# A nanobody against a helical face of ribosomal protein S12

The target is the 40S ribosomal protein S12 from Piroplasmida, a component of the small ribosomal subunit. The site is a mostly helical surface where nonpolar side chains lie among charged ones.

Target sequence: MAEDGSPEVINYMDEDEHVTDLSTAIQKVLLFSLSHGGLVRGLHEVAKALDSKTAQVCFLSKGCSEPAYVKLVQALCKEHSIPLIETDVDSKTLGQWSGLCKYDIEGKPRKIVGATSVAVKDFGEESEALVFLQKHISKLKK

Starting nanobody (VHH) sequence: EVQLVESGGGLVQAGGSLRLSCVASGISIEDHLLAWYRQPPGNERDWVATIVGGYTAYADSVKGRFTVSRDNAKNTLYLQMNSLEPEDTATYYCWDYEKKIWGQGTLVTVSS

Computed backbone of the complex, before any changes:
């Protein structure tokens, strides 16, 4: 019986931090989703998850200068009623939080591949961060 | 040598149709995110439409009138423009996200 060998690029986050803002909630939600194999990264892969309605939420970096992709993501989320959270987190940081980086021996990021958007199919474990995020999402609906 | 070449622009009366083509050479556009932009005279370049895989999106000003499509066998991106209005007058550009390259543009003039 073989163990699944998932990619090893995992964002580190101090578990002792309380969730007091949206950015921290996003970071923790991405960590848990990545750990459960429920995180979708990549231009085509995100579009597919949105169109098939398998994504529960999508995060989009406001720092993106690529209107072509930003508009596609916005349209797909609207069409399929998927919550879209446009965040001030830049694409490099979003990529780092989504496991798109390599780390040096001190545990600091060495190479970061940016992500303009990421989608969550499976949140993994319930957490204070997920509760915070879900409250934020319900406010967007109002 | 990697190039995108637009064609199909011209003068057309309001209410008319045109089909723009963007032929890629030196690369395969299969699986690429591709887009059409336009630059009206004296204005900034505006997004028109995006296609990646089977997924498309359009600017509100062209939705329902314009259709973006792709023929991978011909390595060509298309923009079908129907019910043209004078406000559609612009130089139209195709853009490949993966290679970060633009075509040279094709001028569309819509007269009233």
């Amino acid at each position: 019986m073989a163990e699944d060998g998932s990619p090893e690029v995992i964002n580190y986050m101090d578990e002792d931090e309380h969730v007091t803002d949206l950015s921290t909630a996003i970071q923790k939600v991405l960590l848990f989703s990545l750990s459960h194999g429920g995180l979708v990264r990549g231009l085509h892969e995100v579009a597919k998850a949105l169109d098939s309605k398998t994504a529960q939420v999508c995060f989009l970096s406001k720092g993106c200068s690529e209107p072509a992709y930003v508009k596609l993501v916005q349209a797909l989320c609207k069409e399929h009623s998927i919550p879209l959270i446009e965040t001030d987190v830049d694409s490099k940081t979003l990529g780092q939080w989504s496991g798109l980086c390599k780390y040096d021996i001190e545990g600091k990021p060495r190479k970061i591949v940016g992500a303009t958007s990421v989608a969550v199919k499976d949140f993994g474990e319930e957490s204070e961060a997920l509760v915070f995020l879900q409250k934020h999402i319900s406010k967007l609906k109002k | 040598e990697v190039q995108l070449v637009e064609s199909g622009g011209g003068l057309v009366q309001a209410g008319g149709s045109l089909r723009l083509s963007c032929v890629a050479s030196g690369i395969s556009i299969e699986d690429h995110l591709l887009a059409w932009y336009r630059q009206p005279p004296g204005n900034e370049r505006d997004w028109v439409a995006t296609i990646v895989g089977g997924y498309t999106a359009y600017a509100d000003s062209v939705k329902g009138r314009f259709t973006v499509s792709r023929d991978n066998a011909k390595n060509t991106l298309y923009l079908q423009m129907n019910s043209l209005e004078p406000e559609d007058t612009a130089t139209y550009y195709c853009w490949d996200y993966e290679k970060k390259i633009w075509g040279q543009g094709t001028l569309v003039t819509v007269s009233s």

All structures and binding effects here are computed rather than measured. Numbering runs sequentially along each chain and follows no antibody scheme.

At the start, the binder's Tyr37 and Thr50 hydrogen-bond to the backbone of target Ala68, while Leu33, Trp47 and Trp95 gather around that alanine. CDR2 covers target Leu72 and extends to Ala47, Lys48 and Asp51, and CDR3 meets target Leu43 and Glu66. Each design is made from the best so far, the working design, and compared with it.

## CDR2 and the surface around target Leu72

The first mutation is T56P, at a CDR2 threonine that only grazes target Leu72. With it installed, the nanobody is predicted to be a far inferior binder. The complex can no longer be placed reliably. Since threonine offers so little contact, proline probably does its damage by constraining the backbone.

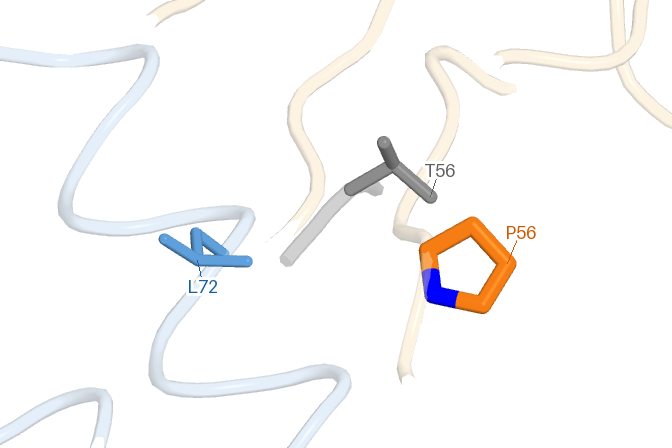
T56P beside target Leu72, with the old side chain in gray, the new one in orange and the target in blue. Throughout, dashed lines are the polar contacts of just the one model drawn; the description keeps to bonds found in a majority of the models.

The next design pairs G53N with A57Y in CDR2, where Gly53 brushes target His44 and Ala57 rests on target Leu72. From what the model says, the pair likely diminishes binding greatly. No dependable pose emerges. Tyrosine may be too large, or the loop may need glycine's flexibility, but the two effects cannot be separated.

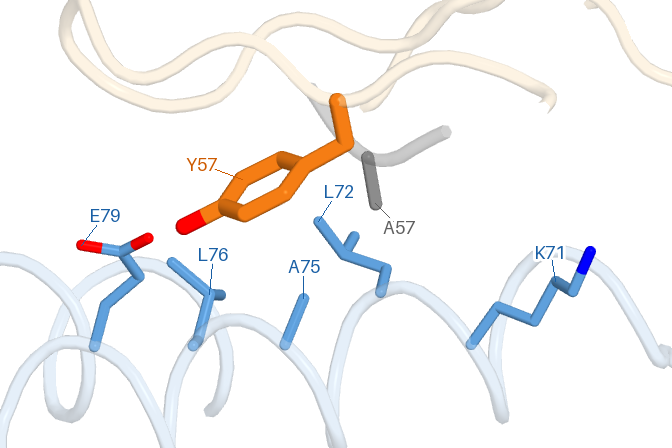
A57Y among target Lys71, Leu72, Ala75, Leu76 and Glu79.

## The side chains around target Ala68

T50W and W95Y come together. Binder Thr50 hydrogen-bonds to target Ala68 and touches Leu72, while Trp95 in CDR3 lies against target Glu66 and Ala68. This design is predicted to bind much more weakly than the working design, and its placement is uncertain. Replacing a small hydroxyl-bearing residue with an indole plausibly crowds the interface, though W95Y may contribute.

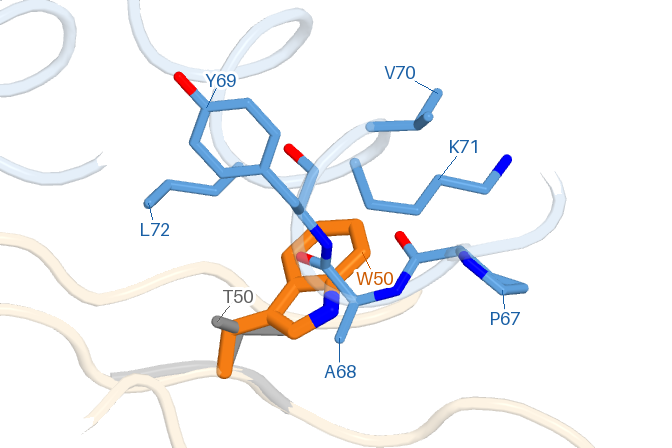
T50W laid onto the earlier design's pose, beside the target stretch from Pro67 to Leu72.

W95K alone puts a flexible cation in place of the ring that covers target Glu66 and Ala68. With lysine installed, the binder is expected to be far inferior. One might imagine a salt bridge to Glu66, but no convincing complex forms in the model. Perhaps burying the charge near Ala68 costs more than such pairing returns.

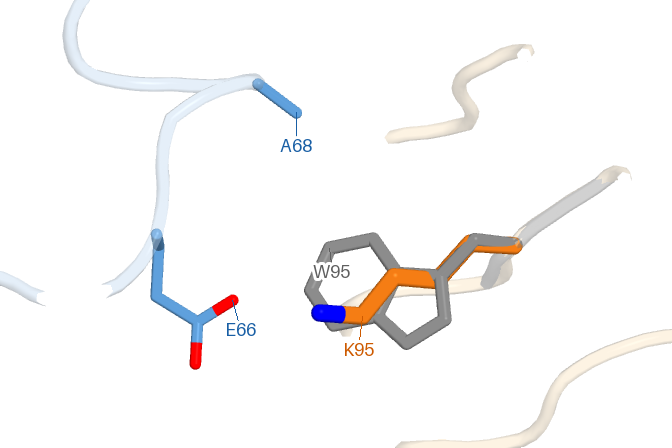
W95K laid onto the earlier design's pose, with target Glu66 and Ala68.

W95N replaces the same ring over target Glu66 and Ala68 with a short, neutral amide. The model suggests essentially no effect on binding, so Trp95 stays. Asn95 makes no lasting contact, but binder Glu98 now reaches target Leu43, which may compensate. In this background, at least, the indole can be spared.

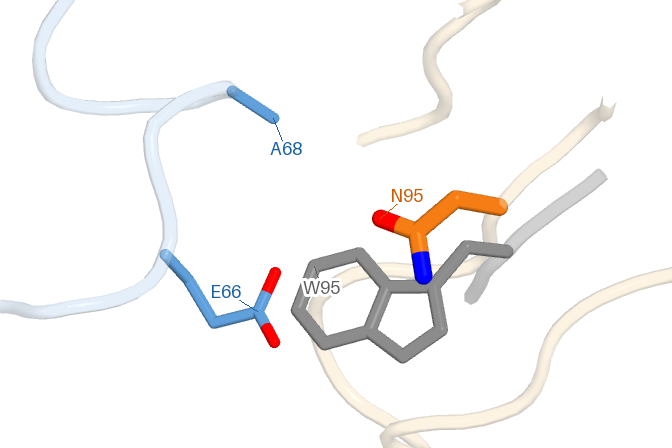
W95N next to target Glu66 and Ala68.

L33M and Y97N alter two loops. Leu33 in CDR1 sits against target Ala68 and Tyr69, and Tyr97 in CDR3 against target Leu43 and Glu66. The computed binding is weaker than the working design's. Without a trustworthy pose, I can only suggest that methionine fits less snugly or that asparagine offers too little surface.

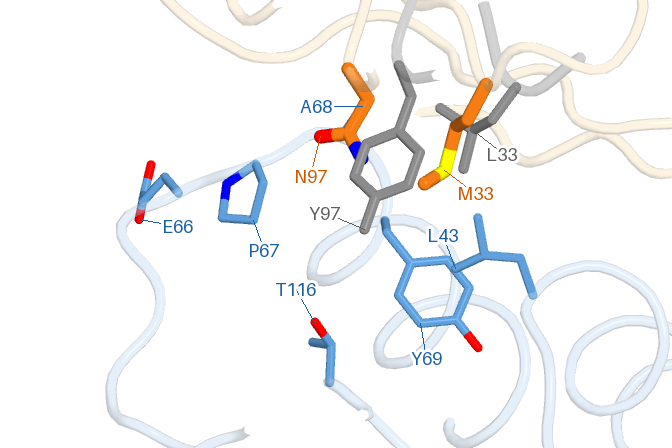
L33M and Y97N with target residues including Leu43, Glu66, Ala68 and Tyr69.

A35F enlarges a CDR1 alanine that just reaches target Ala68. With phenylalanine there, the predicted binder is far inferior, and it finds no settled position on the target. A light contact need not mean spare room, and the ring probably collides with Ala68 or the binder side chains around it.

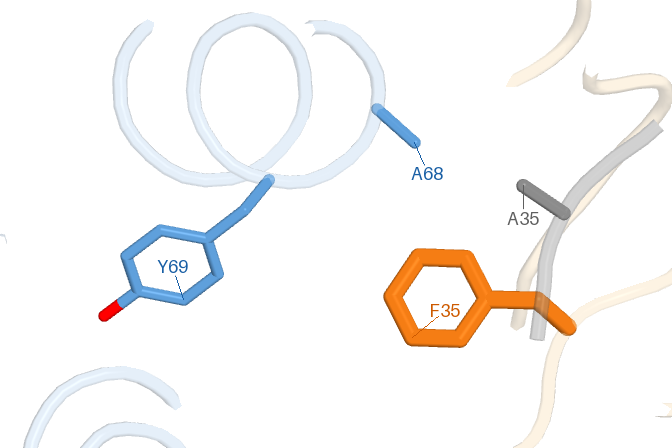
A35F near target Ala68 and Tyr69.

## The acidic flanks at target Asp51 and Glu66

Y55Q changes the CDR2 tyrosine lying across target Ala47, Lys48 and Asp51. According to the model, binding is likely about unchanged, and the starting sequence remains the working design. Gln55 keeps the contacts with Ala47 and Asp51 but loses Lys48, suggesting that a long polar side chain can stand in for the ring.

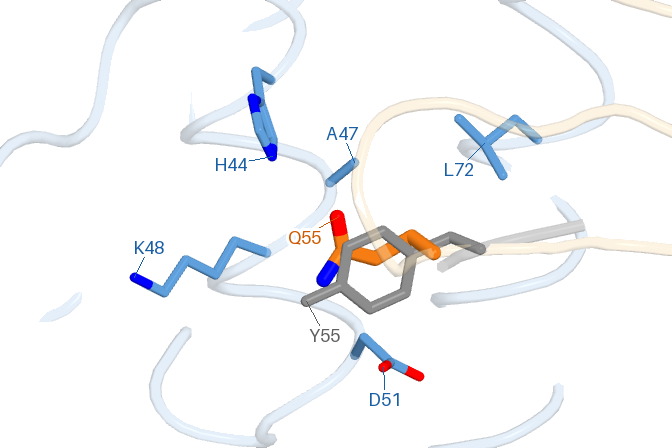
Y55Q with target His44, Ala47, Lys48, Asp51 and Leu72.

Y97H puts a smaller ring where the binder's tyrosine meets target Leu43 and Glu66. This design is predicted to bind more strongly and becomes the working design. His97 keeps the Glu66 contact and gives up Leu43, while binder Tyr37 gains contact with target Pro67. An imidazole is a good partner for a carboxylate, and its smaller size may let the framework settle closer.

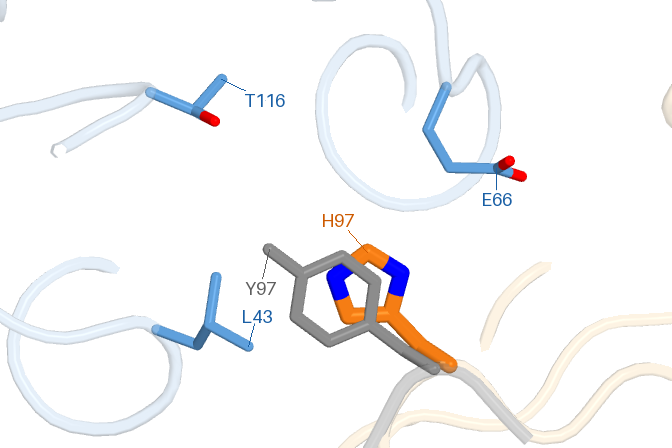
Y97H with target Leu43, Glu66 and Thr116.

## The nonpolar center at target Ala68 and Leu72

With His97 carried forward, V52N changes a CDR2 valine that now only skims target His44, Ala47 and Leu72. The result is predicted to be a far inferior binder, with no reliable bound geometry. An amide beside Ala47 and Leu72 would likely shed water without finding good hydrogen bonds in return.

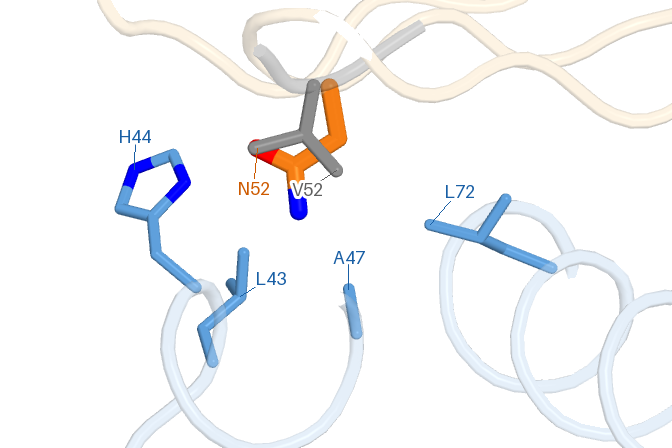
V52N among target Leu43, His44, Ala47 and Leu72.

W95N is now made in the His97 background, where binder Trp95 leans on target Glu66. From what the model says, it likely diminishes binding sharply, leaving no credible pose. The same mutation is neutral alongside Tyr97, so CDR3 may need a large aromatic at one of these two positions. Tolerance in one background does not guarantee it in another.

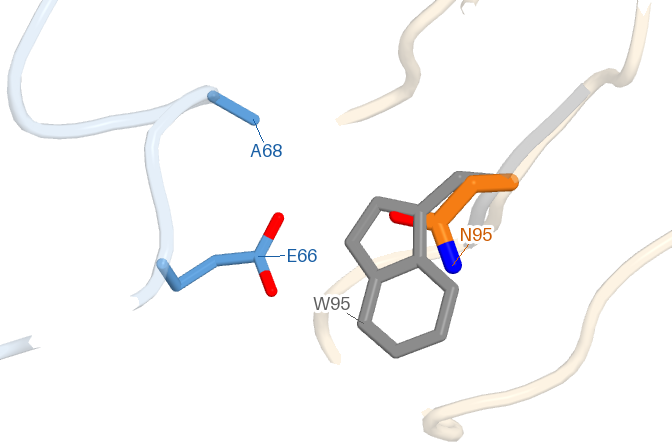
W95N laid onto the earlier design's pose, near target Glu66 and Ala68.

T56D and A57Y change neighboring binder residues over target Leu72, which Thr56 touches lightly and Ala57 more fully. Predicted binding is much weaker than the working design's, and the complex is poorly defined. Both designs containing Tyr57 fare badly, which hints at crowding, but neither isolates it and the new charge could also matter.

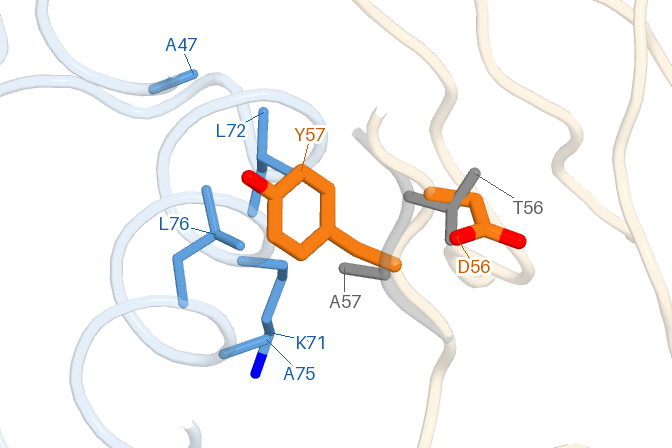
A57Y and T56D laid onto the earlier design's pose, with target Ala47, Lys71, Leu72, Ala75 and Leu76.

T50V swaps a hydroxyl for a methyl in the binder threonine that contacts target Ala68 and Leu72 and hydrogen-bonds to the Ala68 backbone. With valine installed, the binder is expected to be inferior. Val50 still touches both residues, and binder Val52 gains contact with target His44, but the hydrogen bond is gone. Because the shape hardly changes, that bond is the likely difference.

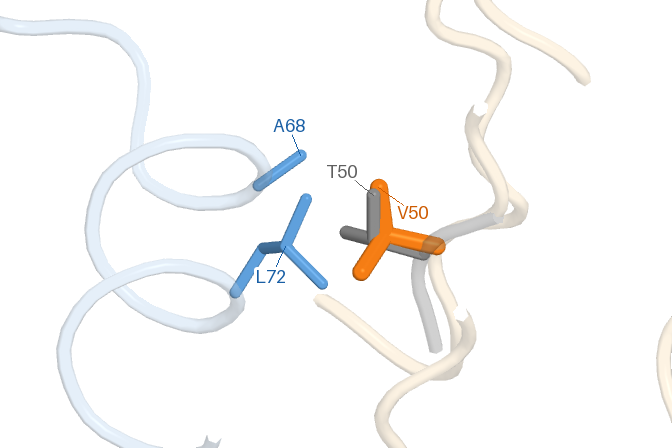
T50V beside target Ala68 and Leu72.

T50L and A57W add nonpolar bulk at binder Thr50, bonded to target Ala68, and at Ala57, which shares target Leu72 with it. The model indicates that they likely reduce binding greatly. It offers no firm pose to inspect, but leucine cannot supply threonine's hydrogen bond, and either larger residue could hold the surfaces apart.

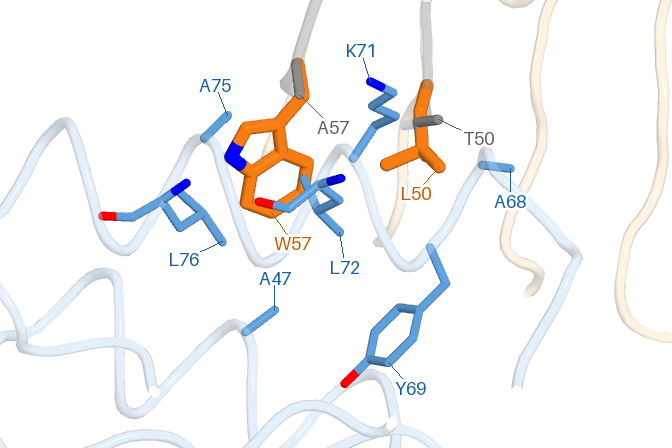
A57W and T50L laid onto the earlier design's pose, with target residues including Ala68, Lys71, Leu72 and Ala75.

## CDR2 along the helix from target His44 to Asp51

L34N comes with Y55R. Binder Leu34 has no persistent target contact, whereas Tyr55 spans target His44, Ala47, Lys48 and Asp51. This design is predicted to bind about as strongly as the working design, and neither mutation is kept. Arg55 forms a salt bridge with Asp51 and retains Ala47 and Lys48 but loses His44, while Asn34 stays out of the interface. The ion pair may merely offset lost ring packing or a cost of L34N.

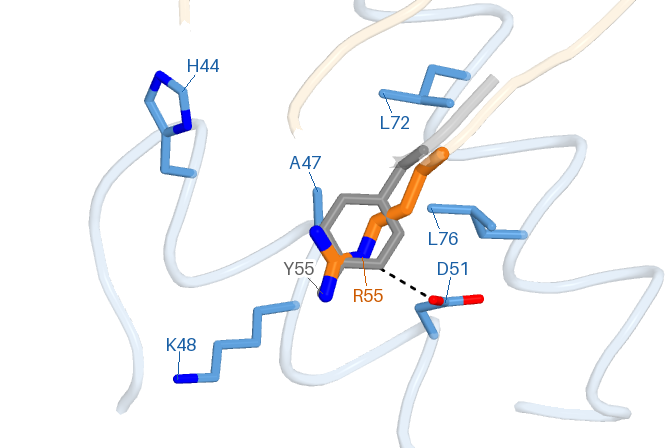
Y55R with target residues including His44, Ala47, Lys48 and Asp51.

V52L and G54S both fall in CDR2, where Val52 lightly touches target His44, Ala47 and Leu72 and Gly54 makes no regular contact. With both installed, the nanobody is predicted to be a superior binder, and both are kept. Leu52 sits against His44 and Leu72, and binder Tyr55 now reaches Leu72 too. Leucine's extra reach plausibly fills a gap. Ser54 makes no stable contact, although it could help by shaping the loop.

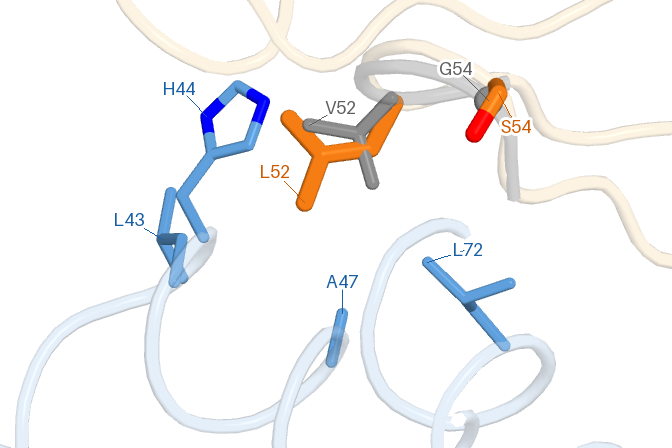
V52L and G54S with target Leu43, His44, Ala47 and Leu72.

## The interface as a whole

The best design carries V52L, G54S and Y97H and is predicted to bind far better than the starting nanobody. Its interface is modelled with moderate confidence and includes a hydrogen bond from binder His97 to target Glu66.

Final sequence: EVQLVESGGGLVQAGGSLRLSCVASGISIEDHLLAWYRQPPGNERDWVATILGSYTAYADSVKGRFTVSRDNAKNTLYLQMNSLEPEDTATYYCWDHEKKIWGQGTLVTVSS

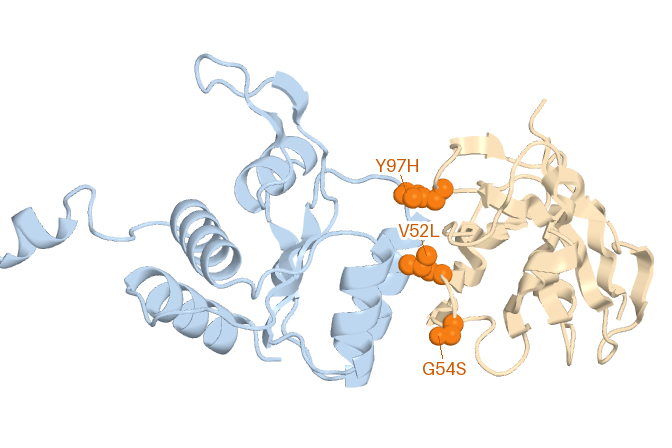
The whole final complex, with the target in pale blue, the binder in pale orange and the side chains changed from the start as orange spheres.

The predictions favor a close fit around target Ala68 and Leu72. The binder's Tyr37 and Thr50 supply hydrogen bonds to the Ala68 backbone, with position 50 best served by a small hydroxyl-bearing side chain. Binder Leu33 covers target Ala68 and Tyr69, and framework Trp47 covers target Pro67 and Lys71. Over Leu72, the favored arrangement is an aliphatic leucine at binder position 52, tested only together with Ser54, and a small alanine at 57.

On the flanks, target Glu66 is best met by histidine at 97, with tryptophan retained at 95. Binder position 55 is more permissive, accepting tyrosine, glutamine or arginine near target Asp51 with no clear preference.

The predictions argue against bulk at binder position 35, loss of the hydroxyl at 50, asparagine at 52, proline at 56 and lysine at 95. Large side chains at 50 and 57 also look best avoided, although that evidence comes only from paired mutations.